The target is a YbgC/YbaW family acyl-CoA thioester hydrolase from Butyrivibrio.

Target sequence: MYNYERQVKYYETDKMGVVHHSNYIRWFEEARVEFMRDNDISYRHMEEEGIQIPVVSVSCKYKSPAKFDDDVIVKTWIKKFNGIIIELAYEVVDKNDGQIRVTGESSHCFVDDKTFKPINLKREREDLYNRFEKAAEE

Starting nanobody, numbered sequentially along the chain: EVQLVESGGGLVQAGGSLGLSCSASGLIFSLNSMGWYRQAPGKQREFVARITTGGSTAYADTVKGRFTISRDNAKNTVYLQMNSLKPEDTAVYYCSSFSMFGFVYWGQGTLVTVSS

Folding the sequences together gives this model.
Amino acid sequence: MYNYERQVKYYETDKMGVVHHSNYIRWFEEARVEFMRDNDISYRHMEEEGIQIPVVSVSCKYKSPAKFDDDVIVKTWIKKFNGIIIELAYEVVDKNDGQIRVTGESSHCFVDDKTFKPINLKREREDLYNRFEKAAEE
Amino acid sequence: EVQLVESGGGLVQAGGSLGLSCSASGLIFSLNSMGWYRQAPGKQREFVARITTGGSTAYADTVKGRFTISRDNAKNTVYLQMNSLKPEDTAVYYCSSFSMFGFVYWGQGTLVTVSS
Repeated sequence: MYNYERQVKYYETDKMGVVHHSNYIRWFEEARVEFMRDNDISYRHMEEEGIQIPVVSVSCKYKSPAKFDDDVIVKTWIKKFNGIIIELAYEVVDKNDGQIRVTGESSHCFVDDKTFKPINLKREREDLYNRFEKAAEE
Repeated sequence: EVQLVESGGGLVQAGGSLGLSCSASGLIFSLNSMGWYRQAPGKQREFVARITTGGSTAYADTVKGRFTISRDNAKNTVYLQMNSLKPEDTAVYYCSSFSMFGFVYWGQGTLVTVSS
């Protein structure tokens, strides 16, 4: 599990200072990038080898709104990893009282950037597979 | 909102040259790997070229030596210079972008027609 802290920005909110629902998906992206860096997983290395990891799906469940100037924690962990598919889970909480704002999930597939066919990391990139497997154990 | 807009398509005679560009907005361009793909009538979309965030390039065998992909991060633009064009290069050309664990974005495409 990785904790990504951030402050809600004015441009992320409506006129009432309430976070627009689409920004939580962007916060998930920010959080998973930091999670991967914390686990020594380099996108530059992967892209140079022709590996891309597109989003297959993303979902949110909205529990309570975050507002402008709130401090939040986006918790991120690997829910499932089999070397072809990685599923991440997210929980956005208020930093001060821990109130849950949003829960979410995303699914990603490892693909060859030329063909968009799945890559099996365990068979083809064992060092990357081991890094993701270790990150899933937390 | 992410937008990729291709331009520069048109009609050209075989042996000629054409330059495509793709302007990107709504993303941090320097953090995106960019690609060109094409789709001829009745065929599946195929890879043409890609350029990574670090500038590393790759090409389909069918275009290697004739096509050059490049990028200008200051202009948020990726280019495809197409030389020695053949009728087989006739297709709709699509710009794409990739980021770390992100969505794949596609442009609307620009038509290139190479007449014999």

Every structure and outcome described here is computed, and none is measured.

The first round makes p.Phe98His in the binder's CDR3, likely giving a far poorer binder than the starting design. Phe98 rests against Gln52 and Phe116 of the target, whereas the histidine variant cannot be placed with confidence. A smaller, more polar ring is presumably a poor substitute in this contact, and Phe98 stays.

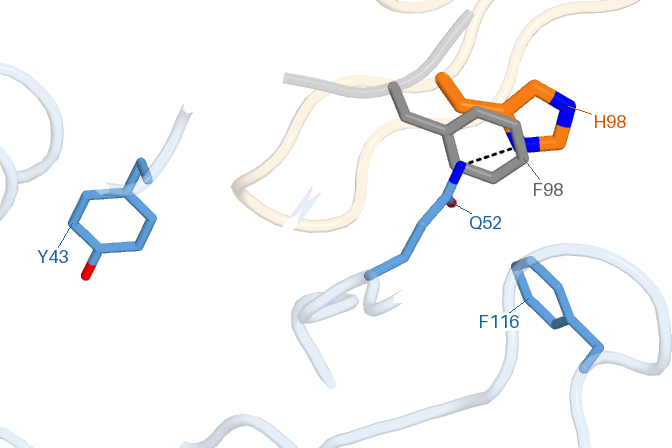
The p.Phe98His site near target Tyr43, Gln52 and Phe116, with the old side chain in gray, the new one in orange and target residues in blue. Dashes in these pictures mark polar contacts in a single prediction; the description keeps to bonds found in a majority of the models.

With p.Arg50Ser in CDR2, the predicted grip on the target loosens sharply. Binder Arg50 forms a salt bridge with target Asp113, and without it no reliable binding geometry emerges. Serine has neither the charge nor the reach for that pairing, which may explain the loss.

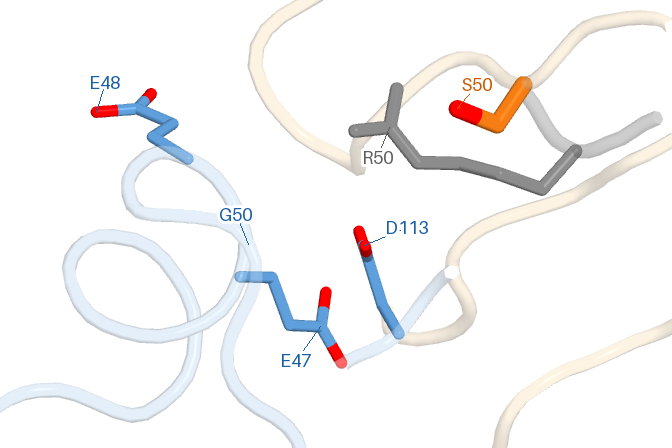
The p.Arg50Ser site with target Glu47, Glu48, Gly50 and Asp113.

Once p.Phe101Tyr is made in CDR3, the modelled interaction is severely undermined. Binder Phe101 lies among target Arg32, Met36, Ile53, His108 and Phe132, with a backbone hydrogen bond to Arg32. The variant has no dependable pose, but the cost of burying a hydroxyl in this partly nonpolar pocket is a plausible cause.

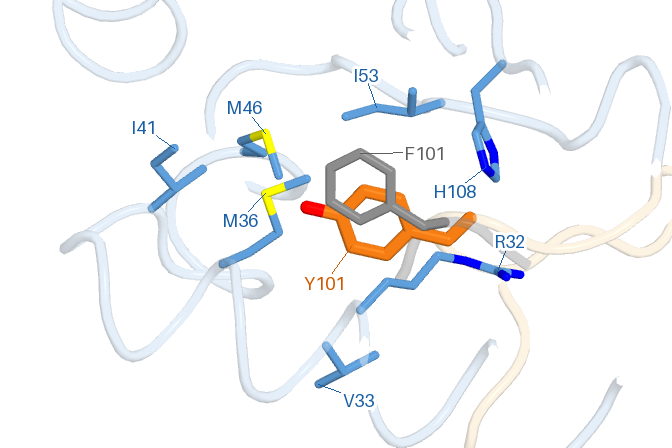
The p.Phe101Tyr site among target residues including Arg32, Met36, Ile53 and His108.

Once p.Thr52Asn is made in CDR2, the binder is expected to grip more loosely than the starting design does. Both side chains lie against target Glu47, so the contacts do not explain the difference. The starting sequence remains the best design so far.

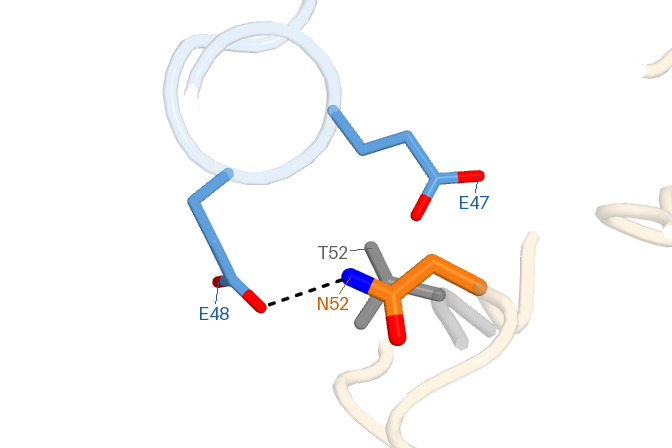
The p.Thr52Asn site beside target Glu47 and Glu48.

With p.Leu31Glu in CDR1, affinity is predicted to increase. Binder Leu31 only grazes target Tyr43, and the glutamate makes no lasting contact with the target. Trading an apparently exposed hydrophobic group for a readily hydrated one may help, although no direct interaction accounts for the gain. The mutation is carried forward.

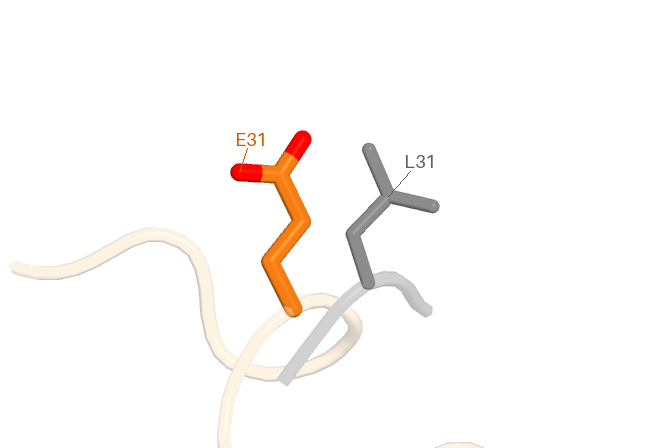
The p.Leu31Glu site, with no target residue near enough to be drawn.

The next round revisits p.Phe101Tyr, now alongside binder Glu31, and the computed verdict on binding is much worsened. In the best design so far, Phe101 touches target Arg32, Met36, Ile53 and His108 and shares a main-chain hydrogen bond with Ile53. Tyrosine retains the backbone bond to target Arg32 but lies against Glu29 and Val33 instead. The shift suggests that the hydroxyl keeps the ring out of its former seat.

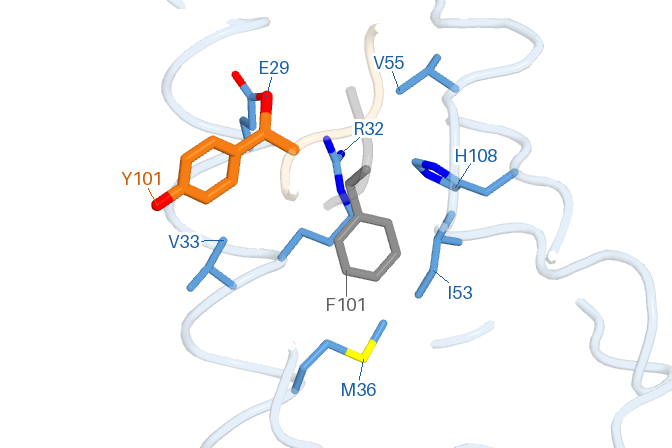
The p.Phe101Tyr site with target residues including Glu29, Arg32, Val33 and Ile53.

Placing p.Phe101Asp in the binder likely gives a far poorer binder than the best design so far. The phenyl ring that meets target Met36 and Ile53 is gone, and no convincing pose is found. Aspartate is short and costly to remove from water, so this result, like that for tyrosine, points to a pocket that prefers a nonpolar occupant.

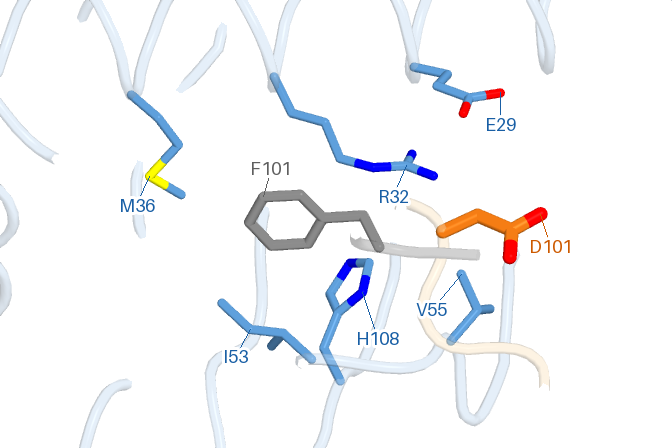
The p.Phe101Asp variant laid onto the earlier design's pose, with target residues including Arg32, Met36, Ile53 and His108.

The predicted grip of the p.Phe103Gly variant neither tightens nor loosens. In CDR3, Phe103 leans on target Val55, which glycine hardly reaches. Since the whole ring can go with little effect, that contact appears to contribute little. Without a gain, the mutation is not kept.

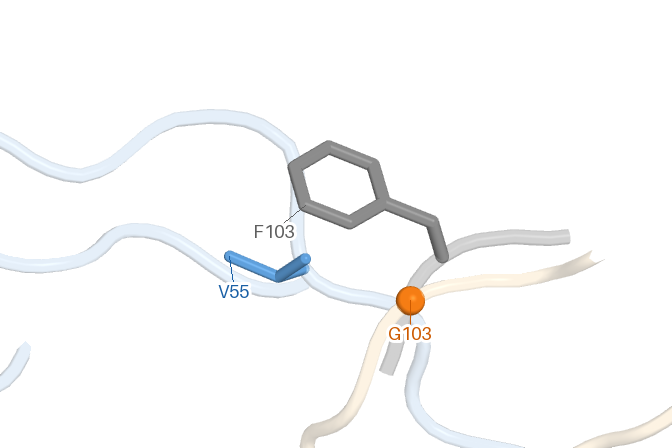
The p.Phe103Gly site next to target Val55.

Once p.Gly102Ala is made in CDR3, the modelled interaction is weakened. The main-chain hydrogen bond to target Val55 survives, and binder Thr52 and Ser56 even gain hydrogen bonds to target Glu48. The contacts thus leave the decline unexplained, though the loop may need a backbone shape that glycine adopts more easily. Gly102 stays.

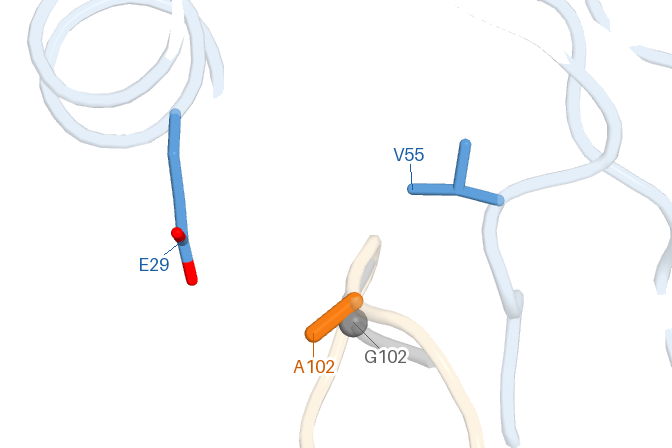
The p.Gly102Ala site with target Glu29 and Val55.

With p.Phe103Leu, the binder is expected to hold the target about as tightly as the best design so far does. Leucine meets target Val55 just as phenylalanine does. Together with the glycine result, this marks binder position 103 as tolerant, and Phe103 is left in place.

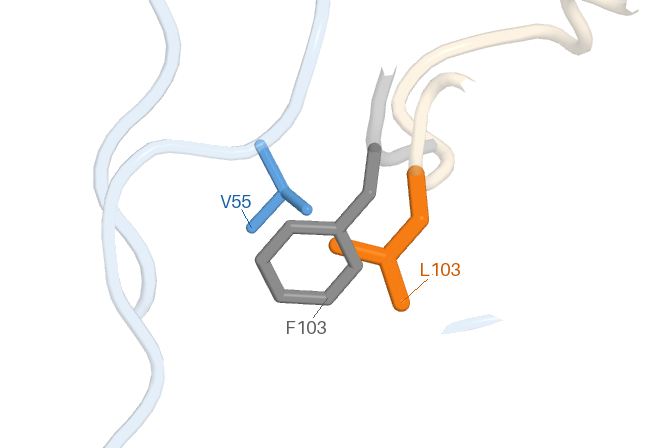
The p.Phe103Leu site next to target Val55.

In the event of p.Met100Phe in CDR3, predicted affinity increases greatly. Methionine touches target Met36, Tyr43 and Met46, with a backbone hydrogen bond to Tyr43. Phenylalanine gives up that bond and the Met46 contact but spreads across target Val33, Met36, Ile41, Ser42, Tyr43 and Ile53, while binder Thr53 also settles against Tyr43. A broad, rigid ring seems to fill this mostly hydrophobic site more completely. Phe100 joins Glu31 in the best design so far.

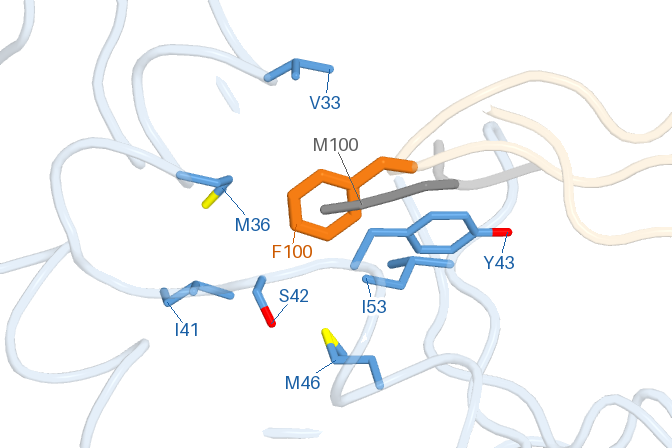
The p.Met100Phe site among target Val33, Met36, Ile41, Ser42, Tyr43, Met46 and Ile53.

For p.Phe101Met, the computed verdict on binding is improved. Methionine keeps the contacts with target Arg32, Met36, Ile53 and His108, exchanges Phe132 for Ile86, and adds a backbone hydrogen bond to His108 alongside the one to Arg32. Next door, binder Phe100 trades target Ile53 for Met46, and binder Arg50 loses hydrogen bonds to the backbone of target Glu47 and Glu48. A flexible, nonpolar chain may follow the pocket's contours better than a ring, without the polarity of tyrosine or aspartate. Met101 is carried forward.

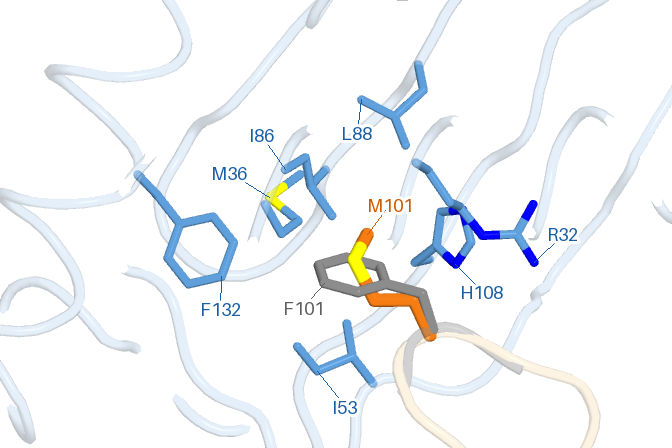
The p.Phe101Met site among target Arg32, Met36, Ile53, Ile86, Leu88, His108 and Phe132.

Making p.Phe98Leu in the binder likely leaves it on par with the best design so far. Leucine preserves the backbone hydrogen bond that Phe98 now makes to target Tyr43, still meets Gln52 and Phe116, and adds Pro54. Elsewhere, binder Tyr37 moves its hydrogen bond from the backbone of target Asp113 to that of Lys114, binder Ser99 bonds to target Glu29, and binder Arg50 comes near the like charge of target Lys114. Aromaticity appears dispensable at position 98, but the mutation brings no advantage and is set aside.

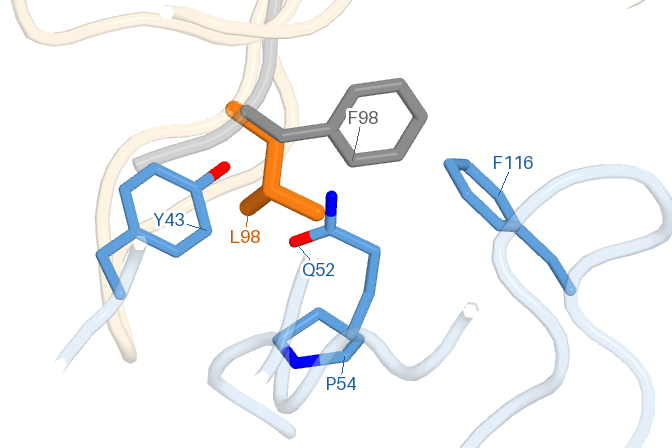
The p.Phe98Leu site with target Tyr43, Gln52, Pro54 and Phe116.

The modelled grip of the p.Thr53Tyr variant loosens markedly. In CDR2, Thr53 touches target Tyr43 and Glu47 and holds Glu47 through both backbone and side-chain hydrogen bonds. Tyrosine extends to target Arg44 but makes neither bond, and a new hydrogen bond from binder Ser33 to Glu47 evidently does not compensate. Threonine probably suits the site because its hydroxyl sits close to the backbone, letting both engage the same glutamate.

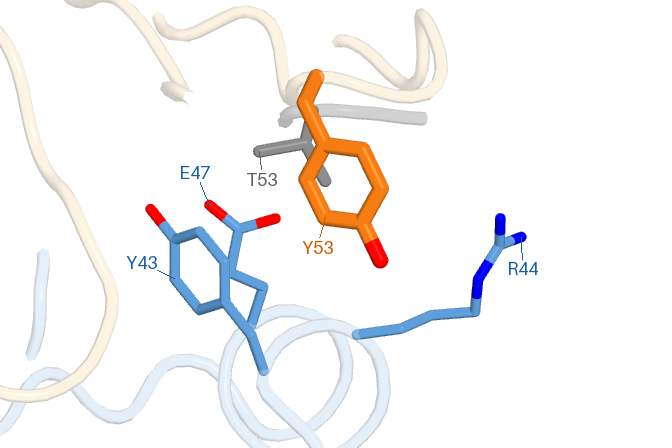
The p.Thr53Tyr site beside target Tyr43, Arg44 and Glu47.

Once p.Phe98Tyr is made, the predicted interaction is undermined. Tyrosine keeps target Gln52, gains packing against Tyr43, Ile53 and Pro54, and hydrogen-bonds to the Ile53 backbone, but it leaves Phe116. Binder Thr52 also loses touch with target Glu48. Phenylalanine and leucine both reach target Phe116, while tyrosine and histidine are more polar and fare worse, so a nonpolar contact there may matter more than added contacts elsewhere. Phe98 stays.

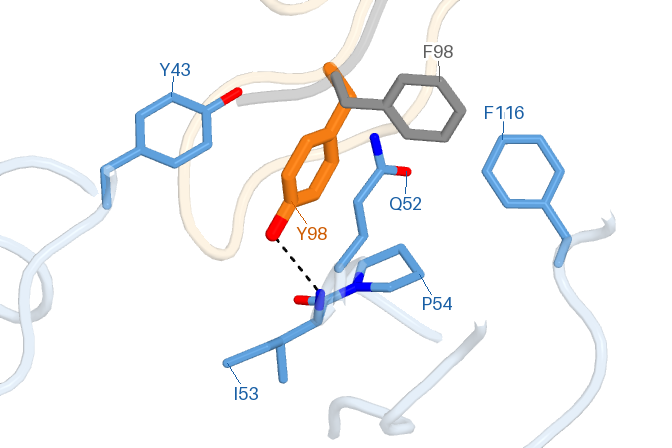
The p.Phe98Tyr site with target Tyr43, Gln52, Ile53, Pro54 and Phe116.

Once p.Phe100Ile is made, the binder is expected to grip far more loosely than the best design so far does. Phenylalanine spans target Val33, Met36, Ile41, Tyr43 and Met46, whereas isoleucine meets only Tyr43, to which it also makes a backbone hydrogen bond. Binder Phe98 and Met101 lose their backbone bonds to target Tyr43 and His108, respectively. Hydrophobicity alone seems insufficient, as the short, branched side chain lacks the reach of phenylalanine or even methionine.

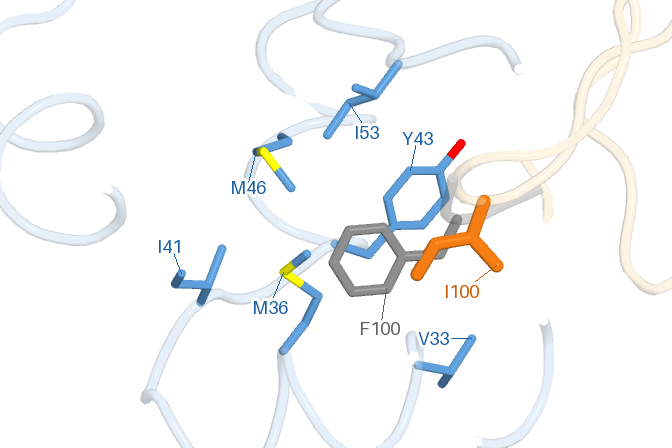
The p.Phe100Ile site among target Val33, Met36, Ile41, Tyr43, Met46 and Ile53.

The best design overall carries p.Leu31Glu/p.Met100Phe/p.Phe101Met. It is predicted to bind far better than the starting nanobody, and its interface is modelled with confidence.

Final sequence: EVQLVESGGGLVQAGGSLGLSCSASGLIFSENSMGWYRQAPGKQREFVARITTGGSTAYADTVKGRFTISRDNAKNTVYLQMNSLKPEDTAVYYCSSFSFMGFVYWGQGTLVTVSS

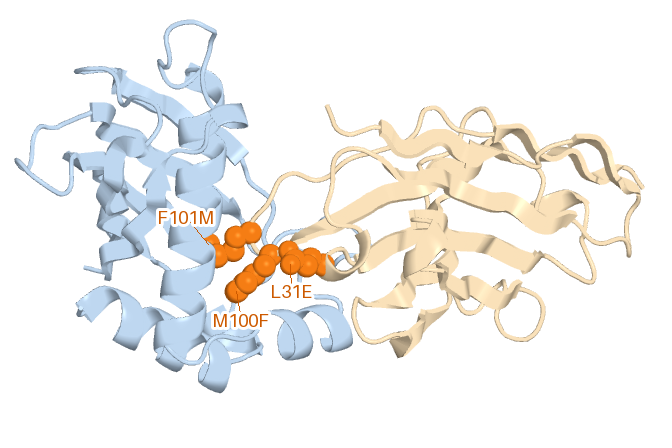
The whole final complex, with the target in pale blue, the binder in pale orange and the side chains of p.Leu31Glu/p.Met100Phe/p.Phe101Met as orange spheres.

Against this target, the predictions favor a CDR3 with nonpolar side chains of the proper shape. Binder position 100 does best with a broad phenyl ring across target Val33, Met36, Ile41, Tyr43 and Met46, and position 101 with a flexible methionine reaching target Ile53, Ile86 and His108. Binder position 98 accepts phenylalanine or leucine against target Gln52 and Phe116. Glycine is preferred to alanine at 102, where the backbone pairs with target Val55, while the side chain at 103 matters little.

Around this core, the predictions favor keeping binder Arg50 for target Asp113, and binder Thr52 and Thr53 beside target Glu47. Glutamate is preferred to leucine at binder position 31, despite making no lasting contact. The changes to avoid in the binder are polar or charged groups at 101, polar rings at 98, a short branched residue at 100, a bulky ring at 53, and loss of the long, positively charged side chain at 50.